The target is a helix-turn-helix transcriptional regulator from Microbacteriaceae, possibly just one domain of it. Its binding site combines a short loop and the flanking helices with the C-terminal helix and tail.

Target: MSAPIKPMLMLEPPRRQKTFMGLLTPVQAARSIGVSVPELDAMRVAGNGPAAFALTSRVVRYSPAEVAAWKASQVAS

Starting antibody Fv: VH: QVQLQESGPELVKPGASVKISCKASGYTFTDSLMSWVKQSNGKSLEWIGIIMPFFGKANYNQKFKGKATLTVDQASSTAYMQLNSLTSEDSAVYYCVRGLYGYRAFDYWGQGTTLTVSS VL: DIVLTQSPSSIYASLGERVTLTCKASQDIKNYLNWFQQKPGKSPKTLIYRASRLKDGVPSRFSGGGSGQDYSLTISSLEFEDIGIYYCLQTSSKPYTFGGGTRLEIK

Computed backbone of the complex, before any changes:
Amino acid sequence: MSAPIKPMLMLEPPRRQKTFMGLLTPVQAARSIGVSVPELDAMRVAGNGPAAFALTSRVVRYSPAEVAAWKASQVAS
Amino acid sequence: QVQLQESGPELVKPGASVKISCKASGYTFTDSLMSWVKQSNGKSLEWIGIIMPFFGKANYNQKFKGKATLTVDQASSTAYMQLNSLTSEDSAVYYCVRGLYGYRAFDYWGQGTTLTVSS
Amino acid sequence: DIVLTQSPSSIYASLGERVTLTCKASQDIKNYLNWFQQKPGKSPKTLIYRASRLKDGVPSRFSGGGSGQDYSLTISSLEFEDIGIYYCLQTSSKPYTFGGGTRLEIK
């Protein structure tokens, strides 16, 4: 099991902190940018969405900073 | 649920300024965008500009640069539009409209603020 | 600026009829199209966004379609409450622009 690139404590298998390390769940990130979770996932796969962190092969999270940067890029033009 | 409540109608003289407010409720104000739209003669619609409440940064239709200034107060979940140097051409109904980042949707509209500029 | 051309300018249709409105863009808008309804003296009410996504709470008889430059709004079975003016709005590129509207009446 590889660790994330950040120096952080892996407290347990992906289950339970509501904002573990300040990261957003897919539901929280989707709400923040105004899409459904399936649409956020499609955007991630296509490379058109906020940068995501893979905590495991099945668990994805979003940093508030990356979501904010993505939002800023969508309106600046 | 989501509501945008605009300030009441304004009757003003040419050359004056007015500040229209749009109080948002029922959602996290800083997660969305706010646009302003002018409707003239009950038909003609024009986008004035858009503001990002989280950043306080606005982007304007070129036609309205110098005419309109968009601001927000995050603490009160309120967006503002100031219109300067009013003329009769500025008489219209003005809407605030919530914008979504991902879909680029304008999904909820305020009730409109009627501005009448009259000598 | 992207010009949106709506047609027809007016529709007179019977209750229960299928009604289709069109919105043509002067360039590809990549499905960043909104449809909204405005009744006389009322504020707009958004029906469709992203060309085909029905806003929550909007009746399922409304649907949106199209791509590129050509978009449509369909009402599968017209009802009395559907009377009003329908506008399209593109949010693909700034400045964001509106169509001229299609007025829908019951005959």
């Amino acid at each position: 099991m590889s660790a994330p690139i950040k120096p952080m404590l892996m407290l347990e298998p992906p289950r339970r902190q509501k904002t573990f390390m300040g990261l957003l769940t897919p539901v929280q990130a989707a709400r923040s940018i105004g899409v459904s979770v399936p649409e956020l996932d499609a955007m991630r796969v296509a490379g058109n969405g906020p940068a995501a962190f893979a905590l495991t092969s099945r668990v994805v999270r979003y940093s508030p900073a990356e979501v904010a940067a993505w939002k800023a890029s969508q309106v600046a033009s | 649920q989501v509501q945008l409540q605009e300030s009441g109608p304004e009757l003003v003289k040419p050359g004056a300024s007015v500040k229209i407010s749009c109080k948002a409720s029922g959602y996290t104000f800083t997660d969305s965008l706010m646009s302003w739209v002018k409707q003239s003669n009950g038909k003609s619609l024009e986008w004035i500009g858009i503001i990002m409440p989280f950043f306080g940064k606005a982007n304007y239709n070129q036609k309205f640069k110098g005419k309109a200034t968009l601001t927000v107060d995050q603490a009160s979940s309120t967006a503002y539009m100031q219109l300067n140097s009013l003329t009769s051409e500025d008489s219209a109904v003005y809407y605030c409209v919530r914008g979504l980042y991902g879909y680029r949707a304008f999904d909820y509209w305020g009730q409109g603020t009627t501005l009448t500029v009259s000598s | 600026d992207i010009v949106l051309t709506q047609s027809p300018s007016s529709i007179y249709a019977s209750l229960g009829e299928r009604v289709t409105l069109t919105c043509k863009a002067s360039q590809d808008i990549k499905n960043y199209l909104n449809w909204f309804q405005q009744k006389p003296g009322k504020s707009p009410k958004t029906l469709i966004y992203r060309a085909s996504r029905l806003k929550d709470g909007v009746p399922s008889r409304f649907s949106g379609g199209g791509s590129g430059q050509d978009y449509s709004l369909t009402i599968s079975s017209l009802e009395f409450e559907d009377i009003g003016i329908y506008y399209c709005l593109q949010t693909s590129s700034k400045p964001y622009t509106f169509g001229g509207g299609t007025r829908l009446e019951i005959k």

All structures and outcomes here come from prediction, and real binding may differ. Numbering runs sequentially along each chain. Antibody residues are marked VH or VL, and the residues they contact belong to the target. The parent sequence is the best design so far.

How would binding shift with VH N59D, Y101D and Y103W? Asn59 grazes Val75 and Ala76. In CDR-H3, Tyr101 lies against Ile33, Trp70, Lys71 and Val75, while Tyr103 covers Gly34, Val35 and Glu39 and hydrogen-bonds to the Ser36 backbone.

Result: It would likely weaken greatly, and no reliable pose emerges. A carboxylate probably suits the largely nonpolar surroundings of VH 101 poorly, though all three mutations may contribute.

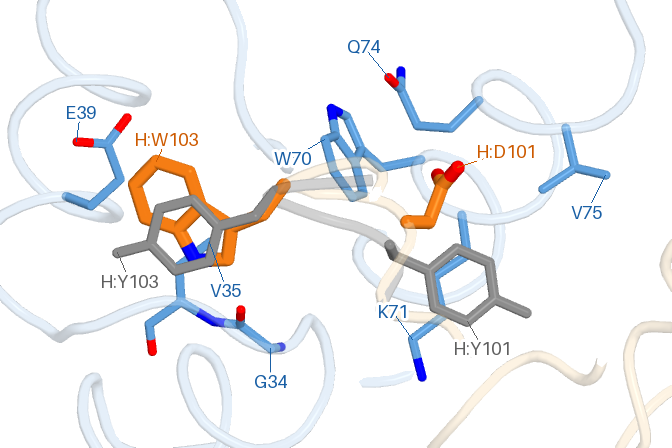
VH Y101D and Y103W overlaid on the parent pose near Trp70 and Glu39, with old side chains gray, new ones orange and target residues blue. Only one of the repeated predictions is pictured each time, with dashes for its possible hydrogen bonds; the text follows the consensus of the predictions, so the two can differ.

What follows from VH L33I, VH F55N and VL K94L? Leu33 touches Val75, Phe55 touches Ala68 and Ala72, and Lys94 hydrogen-bonds to the Val75 backbone.

Result: Improvement, as predicted, making this the parent sequence. VH Ile33 and Asn55 hold no steady contact, but VL Leu94 rests on Ser77, VH Met52 gains Ala72, and VH Phe54 gains Ala68 and Lys71. CDR-H2 may settle better against the C-terminal helix.

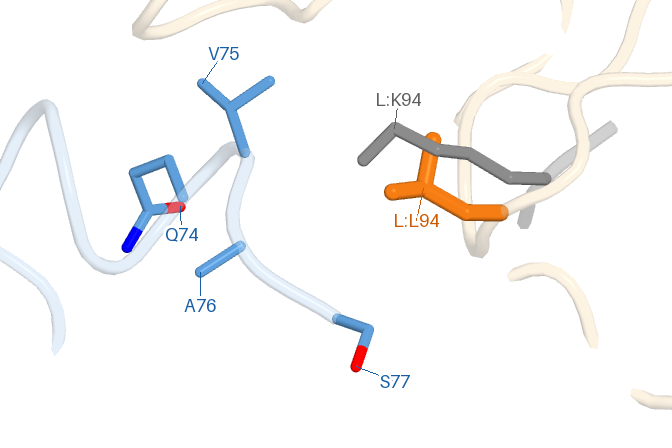
VL K94L beside target Val75, Ala76 and Ser77.

Are VH S32G and M52E tolerated without loss of affinity? Ser32 has no steady contact, and Met52 sits against Ala72 and Val75.

Result: No, predicted affinity falls. Gly32 makes no contact and Glu52 keeps only Val75. VH Phe54 loses Lys71, and VH Asn59 loses a hydrogen bond to the Val75 backbone. A looser CDR-H2 may be responsible.

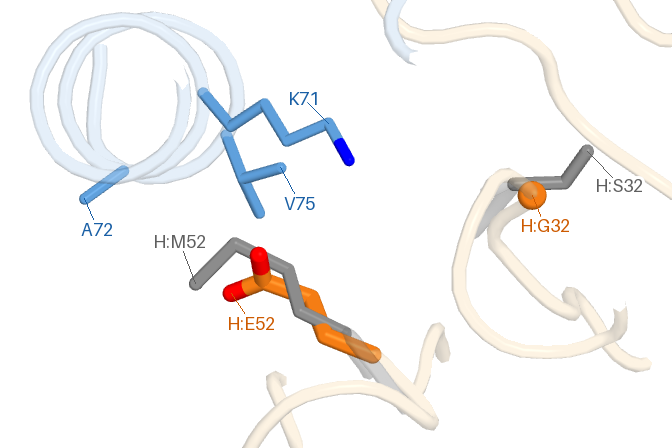
VH M52E and S32G with target Lys71, Ala72 and Val75.

Do VH T30V, F54Y, N59F and R104N make the antibody bind better? Thr30 brushes Lys71, Phe54 meets Ala68 and Lys71, and Asn59 and Arg104 hydrogen-bond to the Val75 backbone and Gln74, respectively.

Result: No, modelled binding is far worse, with no dependable pose. Phenylalanine cannot supply a side-chain hydrogen bond and asparagine lacks arginine's reach, so two polar links may be lost.

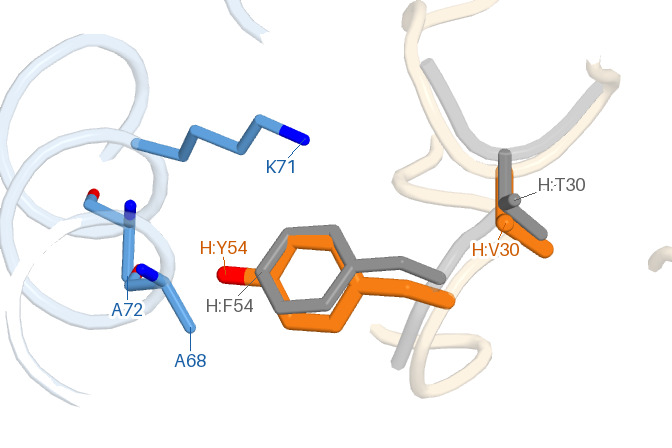
VH F54Y and T30V overlaid on the parent pose near Ala68, Lys71 and Ala72.

Would a variant with VH Y103F and VL R53K be preferred over the parent sequence? Tyr103 spans Gly34, Val35, the Ser36 backbone and Glu39, and Arg53 in CDR-L2 forms a salt bridge with Glu39.

Result: No, they are expected to bind about equally, so the parent stays. Lys53 preserves the bridge, and Phe103 retains Val35 and Glu39. VL Leu94 gains Ala76, while VH Met52 loses Ala72 and VH Leu100 loses Gly34. Keeping the ring and charge may suffice.

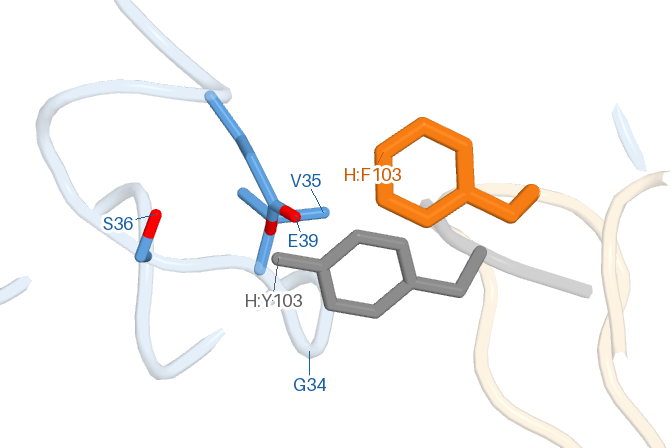
VH Y103F beside target Gly34, Val35, Ser36 and Glu39.

True or false: VH N55F with VL L33V and Y96L weakens binding. Which is it, given that none of the old residues steadily touches the target?

Result: True, predicted binding is much weaker and the pose is uncertain. Contacts do not explain this. VH Phe55 was present at the start, so the smaller VL side chains may be depriving the loops of support.

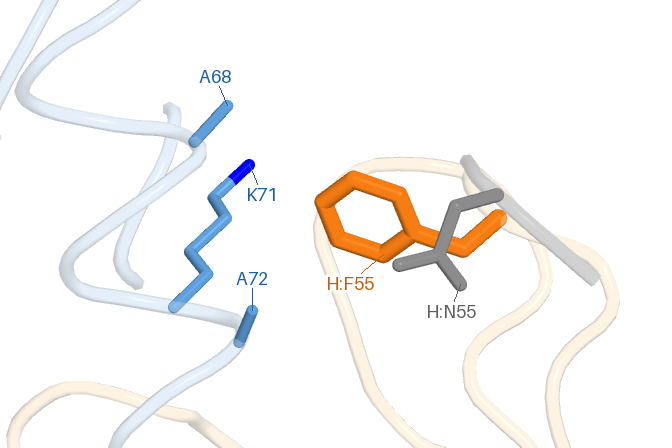
VH N55F near target Ala68, Lys71 and Ala72.

How would binding respond to VH D31N and Y103F? Asp31 in CDR-H1 leans on Ser32, and Tyr103 covers the Gly34 loop and Glu39.

Result: It would likely weaken. Asn31 keeps Ser32 and adds a hydrogen bond to the Arg31 backbone, but Phe103 retains only Glu39. VH Leu100 loses Gly34 and VH Tyr101 loses a backbone hydrogen bond to Ile33, suggesting a poorer CDR-H3 fit.

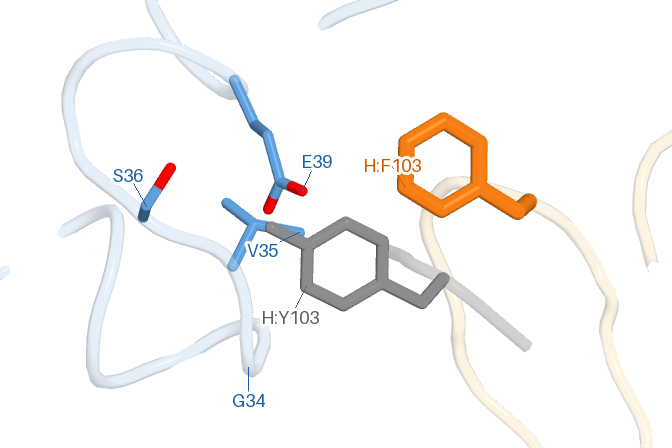
VH Y103F with target Gly34, Val35, Ser36 and Glu39.

What verdict describes the effect of VH L100F and VL R53T? Leu100 lies on Gly34, and Arg53 pairs with Glu39.

Result: Decline, a steep one in the prediction, with no trustworthy pose. Threonine cannot form the salt bridge, and phenylalanine may be too bulky against the loop. Either could be responsible.

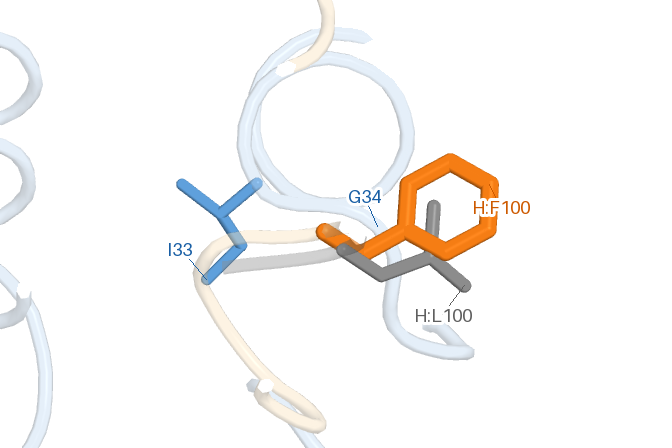
VH L100F beside target Ile33 and Gly34.

Can VH F54Y and Y101V be accommodated without losing affinity? Phe54 touches Ala68 and Lys71. Tyr101 contacts Ile33, Trp70 and Lys71 and shares a backbone hydrogen bond with Ile33.

Result: No, computed affinity drops sharply. Val101 keeps that bond and touches Lys71 and Gln74, but no longer packs against Ile33 or Trp70. Tyr54 touches Ala68 and bonds to its backbone, and VH Asp31 gains a backbone hydrogen bond to Lys71. These additions apparently cannot replace the ring's nonpolar packing.

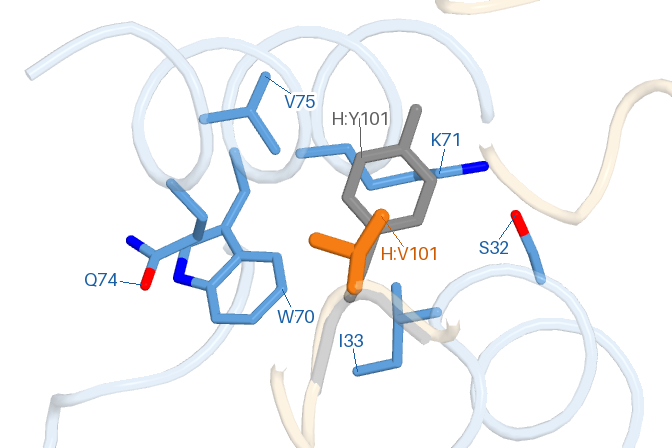
VH Y101V among target Ile33, Trp70, Lys71 and Gln74.

Do VH T30Y, D31Q and I50F improve binding? Thr30 skims Lys71, Asp31 touches Ser32, and Ile50 touches Val75.

Result: No, predicted binding is far worse, and no clear pose is found. Every replacement is larger, so crowding is plausible.

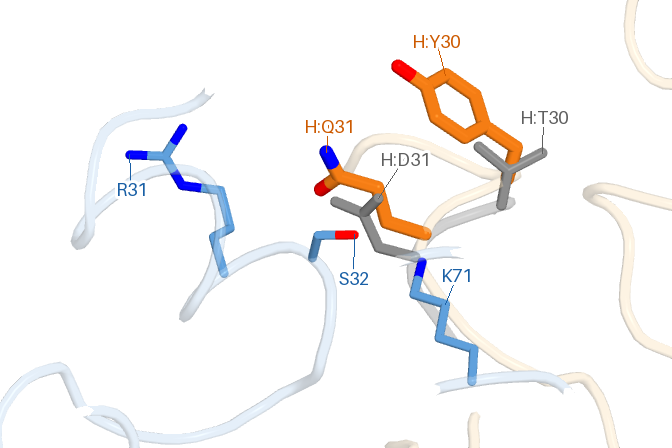
VH D31Q and T30Y near target Arg31, Ser32 and Lys71.

Would VH L100I, Y101I and Y103S be preferred over the parent sequence? Leu100 rests on Gly34, Tyr101 reaches Ile33, Trp70 and Lys71, and Tyr103 covers the loop and Glu39.

Result: No, the parent is expected to bind far better, and the variant has no settled pose. Removing both rings probably strips away much of CDR-H3's contact surface.

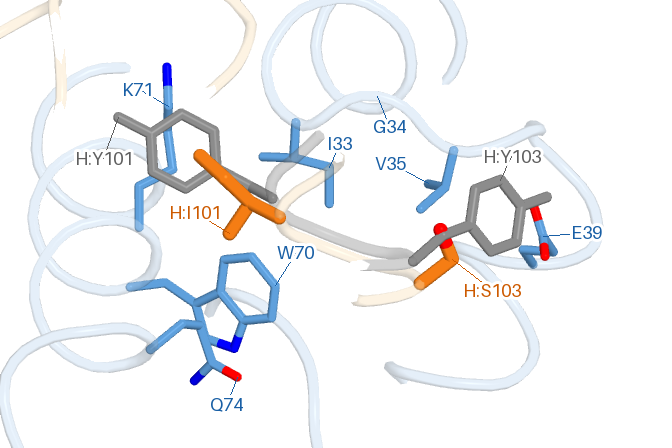
VH Y101I and Y103S near target Ile33, Val35, Glu39 and Trp70.

Is it true or false that VH S32G and Y103F weaken binding? Ser32 has no lasting contact, while Tyr103 touches Gly34, Val35 and Glu39 and bonds to the Ser36 backbone.

Result: False, predicted binding strengthens, and this becomes the parent sequence. Phe103 holds Val35 and Glu39, and VL Leu94 gains Ala76. The hydroxyl seems dispensable. Gly32 touches nothing but might let CDR-H1 relax. Neither mutation helped with its earlier partners, so the benefit appears to depend on context.

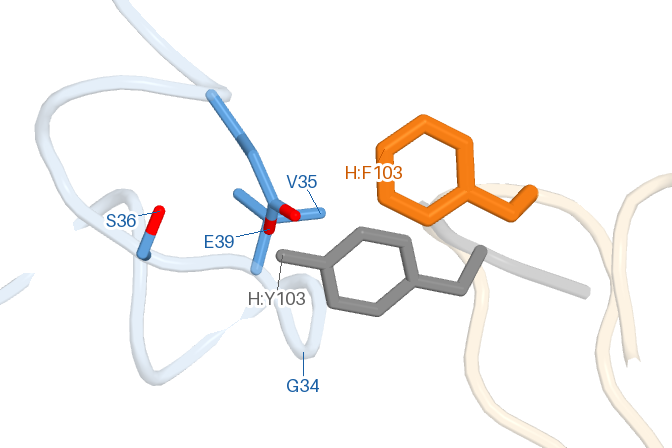
VH Y103F against target Gly34, Val35, Ser36 and Glu39.

How would binding change with VH D31N and VL R53K? Asp31 now touches Arg31 and Ser32, and Arg53 bridges to Glu39.

Result: It would likely weaken. Asn31 keeps Ser32 and bonds to the Arg31 backbone, and Lys53 maintains the bridge, but VH Leu100 loses Gly34. That loss may matter, though the contacts explain little else.

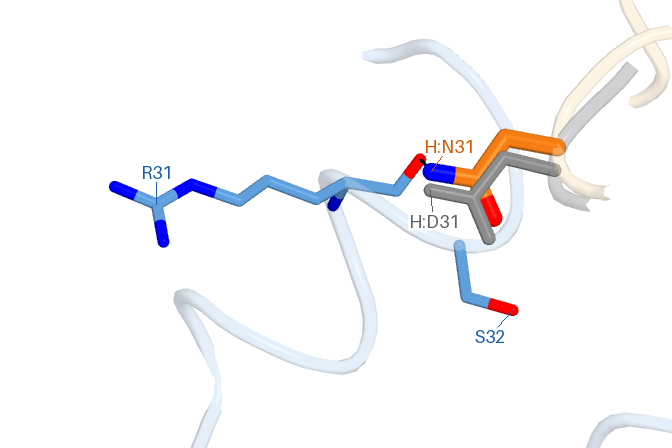
VH D31N beside target Arg31 and Ser32.

What comes of VH D31N, VH F54I and VL R53K? Asp31 meets Arg31 and Ser32, Phe54 meets Ala68 and Lys71, and Arg53 pairs with Glu39.

Result: Decline, according to the prediction. The salt bridge survives, but Asn31 touches only Ser32, Ile54 has no steady contact, and VH Tyr101 loses its backbone bond to Ile33. The other two mutations already fare worse as a pair, so F54I cannot be singled out.

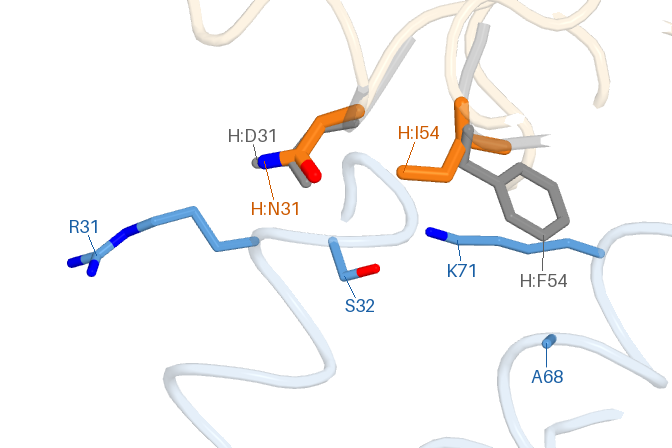
VH D31N and F54I with target Arg31, Ser32, Ala68 and Lys71.

Is affinity preserved with VH I33V, M52W, G102I and F103S? Ile33 grazes Val75, Met52 contacts Ala72 and Val75, Gly102 hydrogen-bonds backbone to backbone with target Ile33, and Phe103 covers Val35 and Glu39.

Result: No, predicted affinity falls steeply, with no credible pose. A branched side chain at VH 102 may distort the backbone pairing, while serine removes the neighboring ring and tryptophan may crowd the helix.

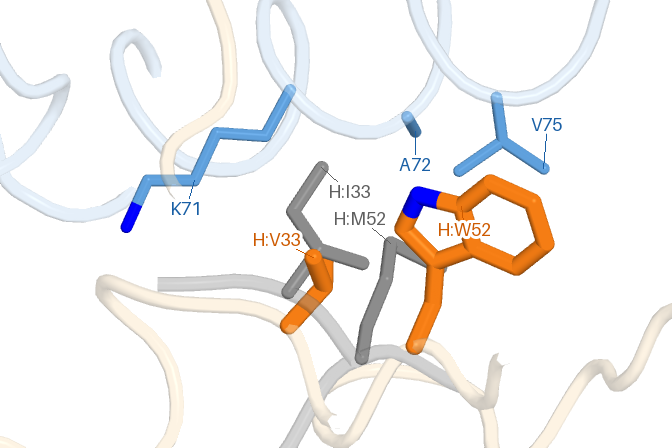
VH M52W and I33V near target Lys71, Ala72 and Val75.

Does the antibody bind better with VH D31T, VH F103I and VL L94R? Asp31 touches Arg31 and Ser32, Phe103 touches Val35 and Glu39, and Leu94 lies along Ala76 and Ser77.

Result: No, modelled binding is much worse and the pose is unresolved. Isoleucine may be a poor substitute for the flat ring. Charge alone at VL 94 is a doubtful explanation, since the starting design docks with lysine there.

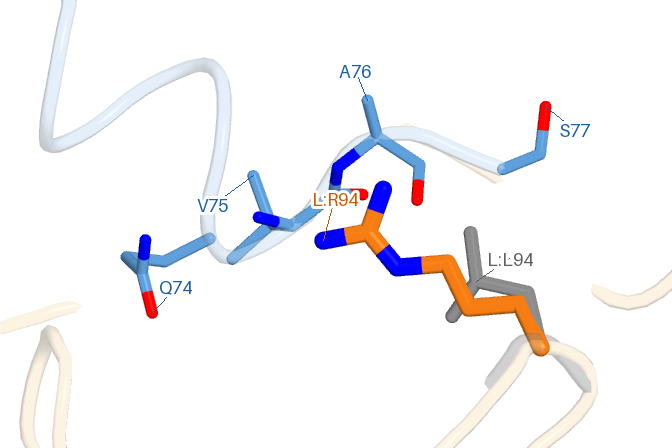
VL L94R overlaid on the parent pose beside Val75, Ala76 and Ser77.

Would VH D31N, I50L and M52E with VL R53K be preferred over the parent sequence? Asp31 touches Arg31 and Ser32, Ile50 brushes Val75, Met52 meets Ala72 and Val75, and Arg53 pairs with Glu39.

Result: Yes, it is predicted to bind better and becomes the parent sequence. Asn31 keeps Ser32, Leu50 still brushes Val75, Glu52 keeps Val75, and Lys53 holds the bridge. Yet VH Phe54 loses Ala68, and VH Asn59 and Tyr101 lose their bonds to the Val75 and Ile33 backbones, so contacts do not explain the gain. Since D31N with R53K fares worse on the same parent, I50L and M52E together appear to make the difference.

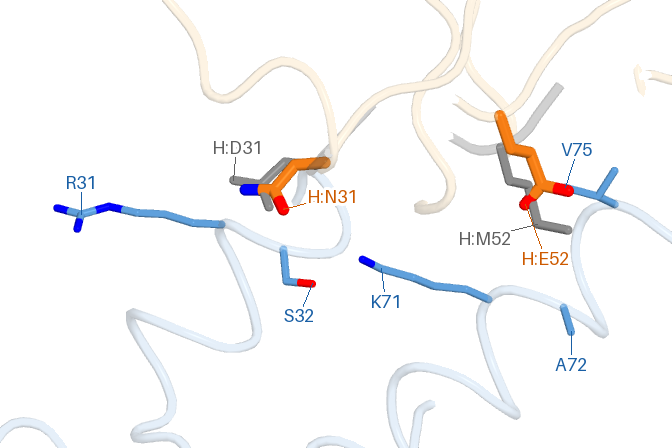
VH D31N and M52E with target Arg31, Ser32, Ala72 and Val75.

True or false: do VH L100D, Y101F and R104Y with VL S92A weaken binding? Leu100 touches Gly34, and Tyr101 touches Ile33, Lys71 and Val75. Arg104 lies against Gln74 and hydrogen-bonds to it, and Ser92 makes a backbone hydrogen bond with Ser77.

Result: True, expected binding is far weaker, with no reliable pose. A charge against Gly34 and disruption of the Gln74 link are plausible causes, so the cost of Y101F alone remains unknown.

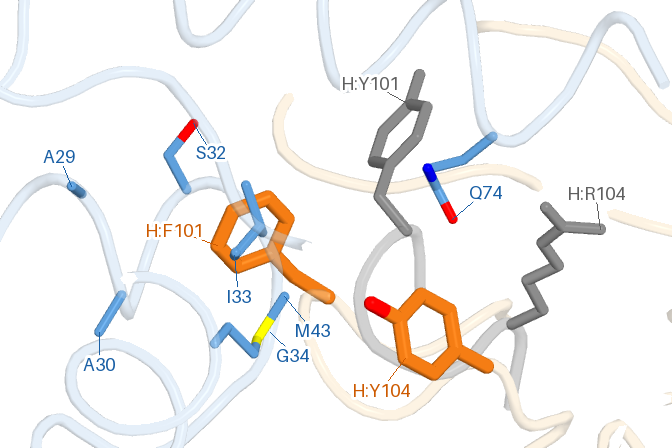
VH Y101F and R104Y overlaid on the parent pose near Ile33, Gly34 and Gln74.

The best design carries VH D31N, S32G, L33I, I50L, M52E, F55N and Y103F with VL R53K and K94L. It is predicted to bind far better than the start, with moderate confidence in its interface.

Final design: VH: QVQLQESGPELVKPGASVKISCKASGYTFTNGIMSWVKQSNGKSLEWIGLIEPFNGKANYNQKFKGKATLTVDQASSTAYMQLNSLTSEDSAVYYCVRGLYGFRAFDYWGQGTTLTVSS VL: DIVLTQSPSSIYASLGERVTLTCKASQDIKNYLNWFQQKPGKSPKTLIYRASKLKDGVPSRFSGGGSGQDYSLTISSLEFEDIGIYYCLQTSSLPYTFGGGTRLEIK

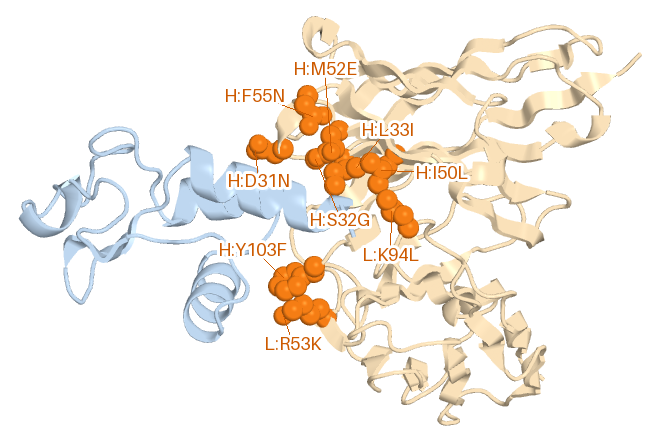
The final complex, with the target pale blue, the antibody pale orange and side chains that differ from the start as orange spheres.

The predictions favor an interface centered on CDR-H3: VH Leu100 against Gly34, Tyr101 against Ile33, Lys71 and Val75, Gly102 pairing with the Ile33 backbone, phenylalanine or tyrosine at 103 over Val35 and Glu39, and Arg104 reaching Gln74. Around this core, they favor arginine or lysine at VL 53 for Glu39 and a backbone hydrogen bond from VL Ser92 to Ser77. VH 31 accepts aspartate or asparagine against Ser32, and VH 52 accepts methionine or glutamate against Val75, depending on the accompanying mutations.

They disfavor stripping the CDR-H3 rings, putting acidic residues at VH 100 or 101, removing the charge at VL 53, and adding bulky aromatics at VH 30, 50 or 52. Every variant changes several residues, so these preferences are inferences from combinations.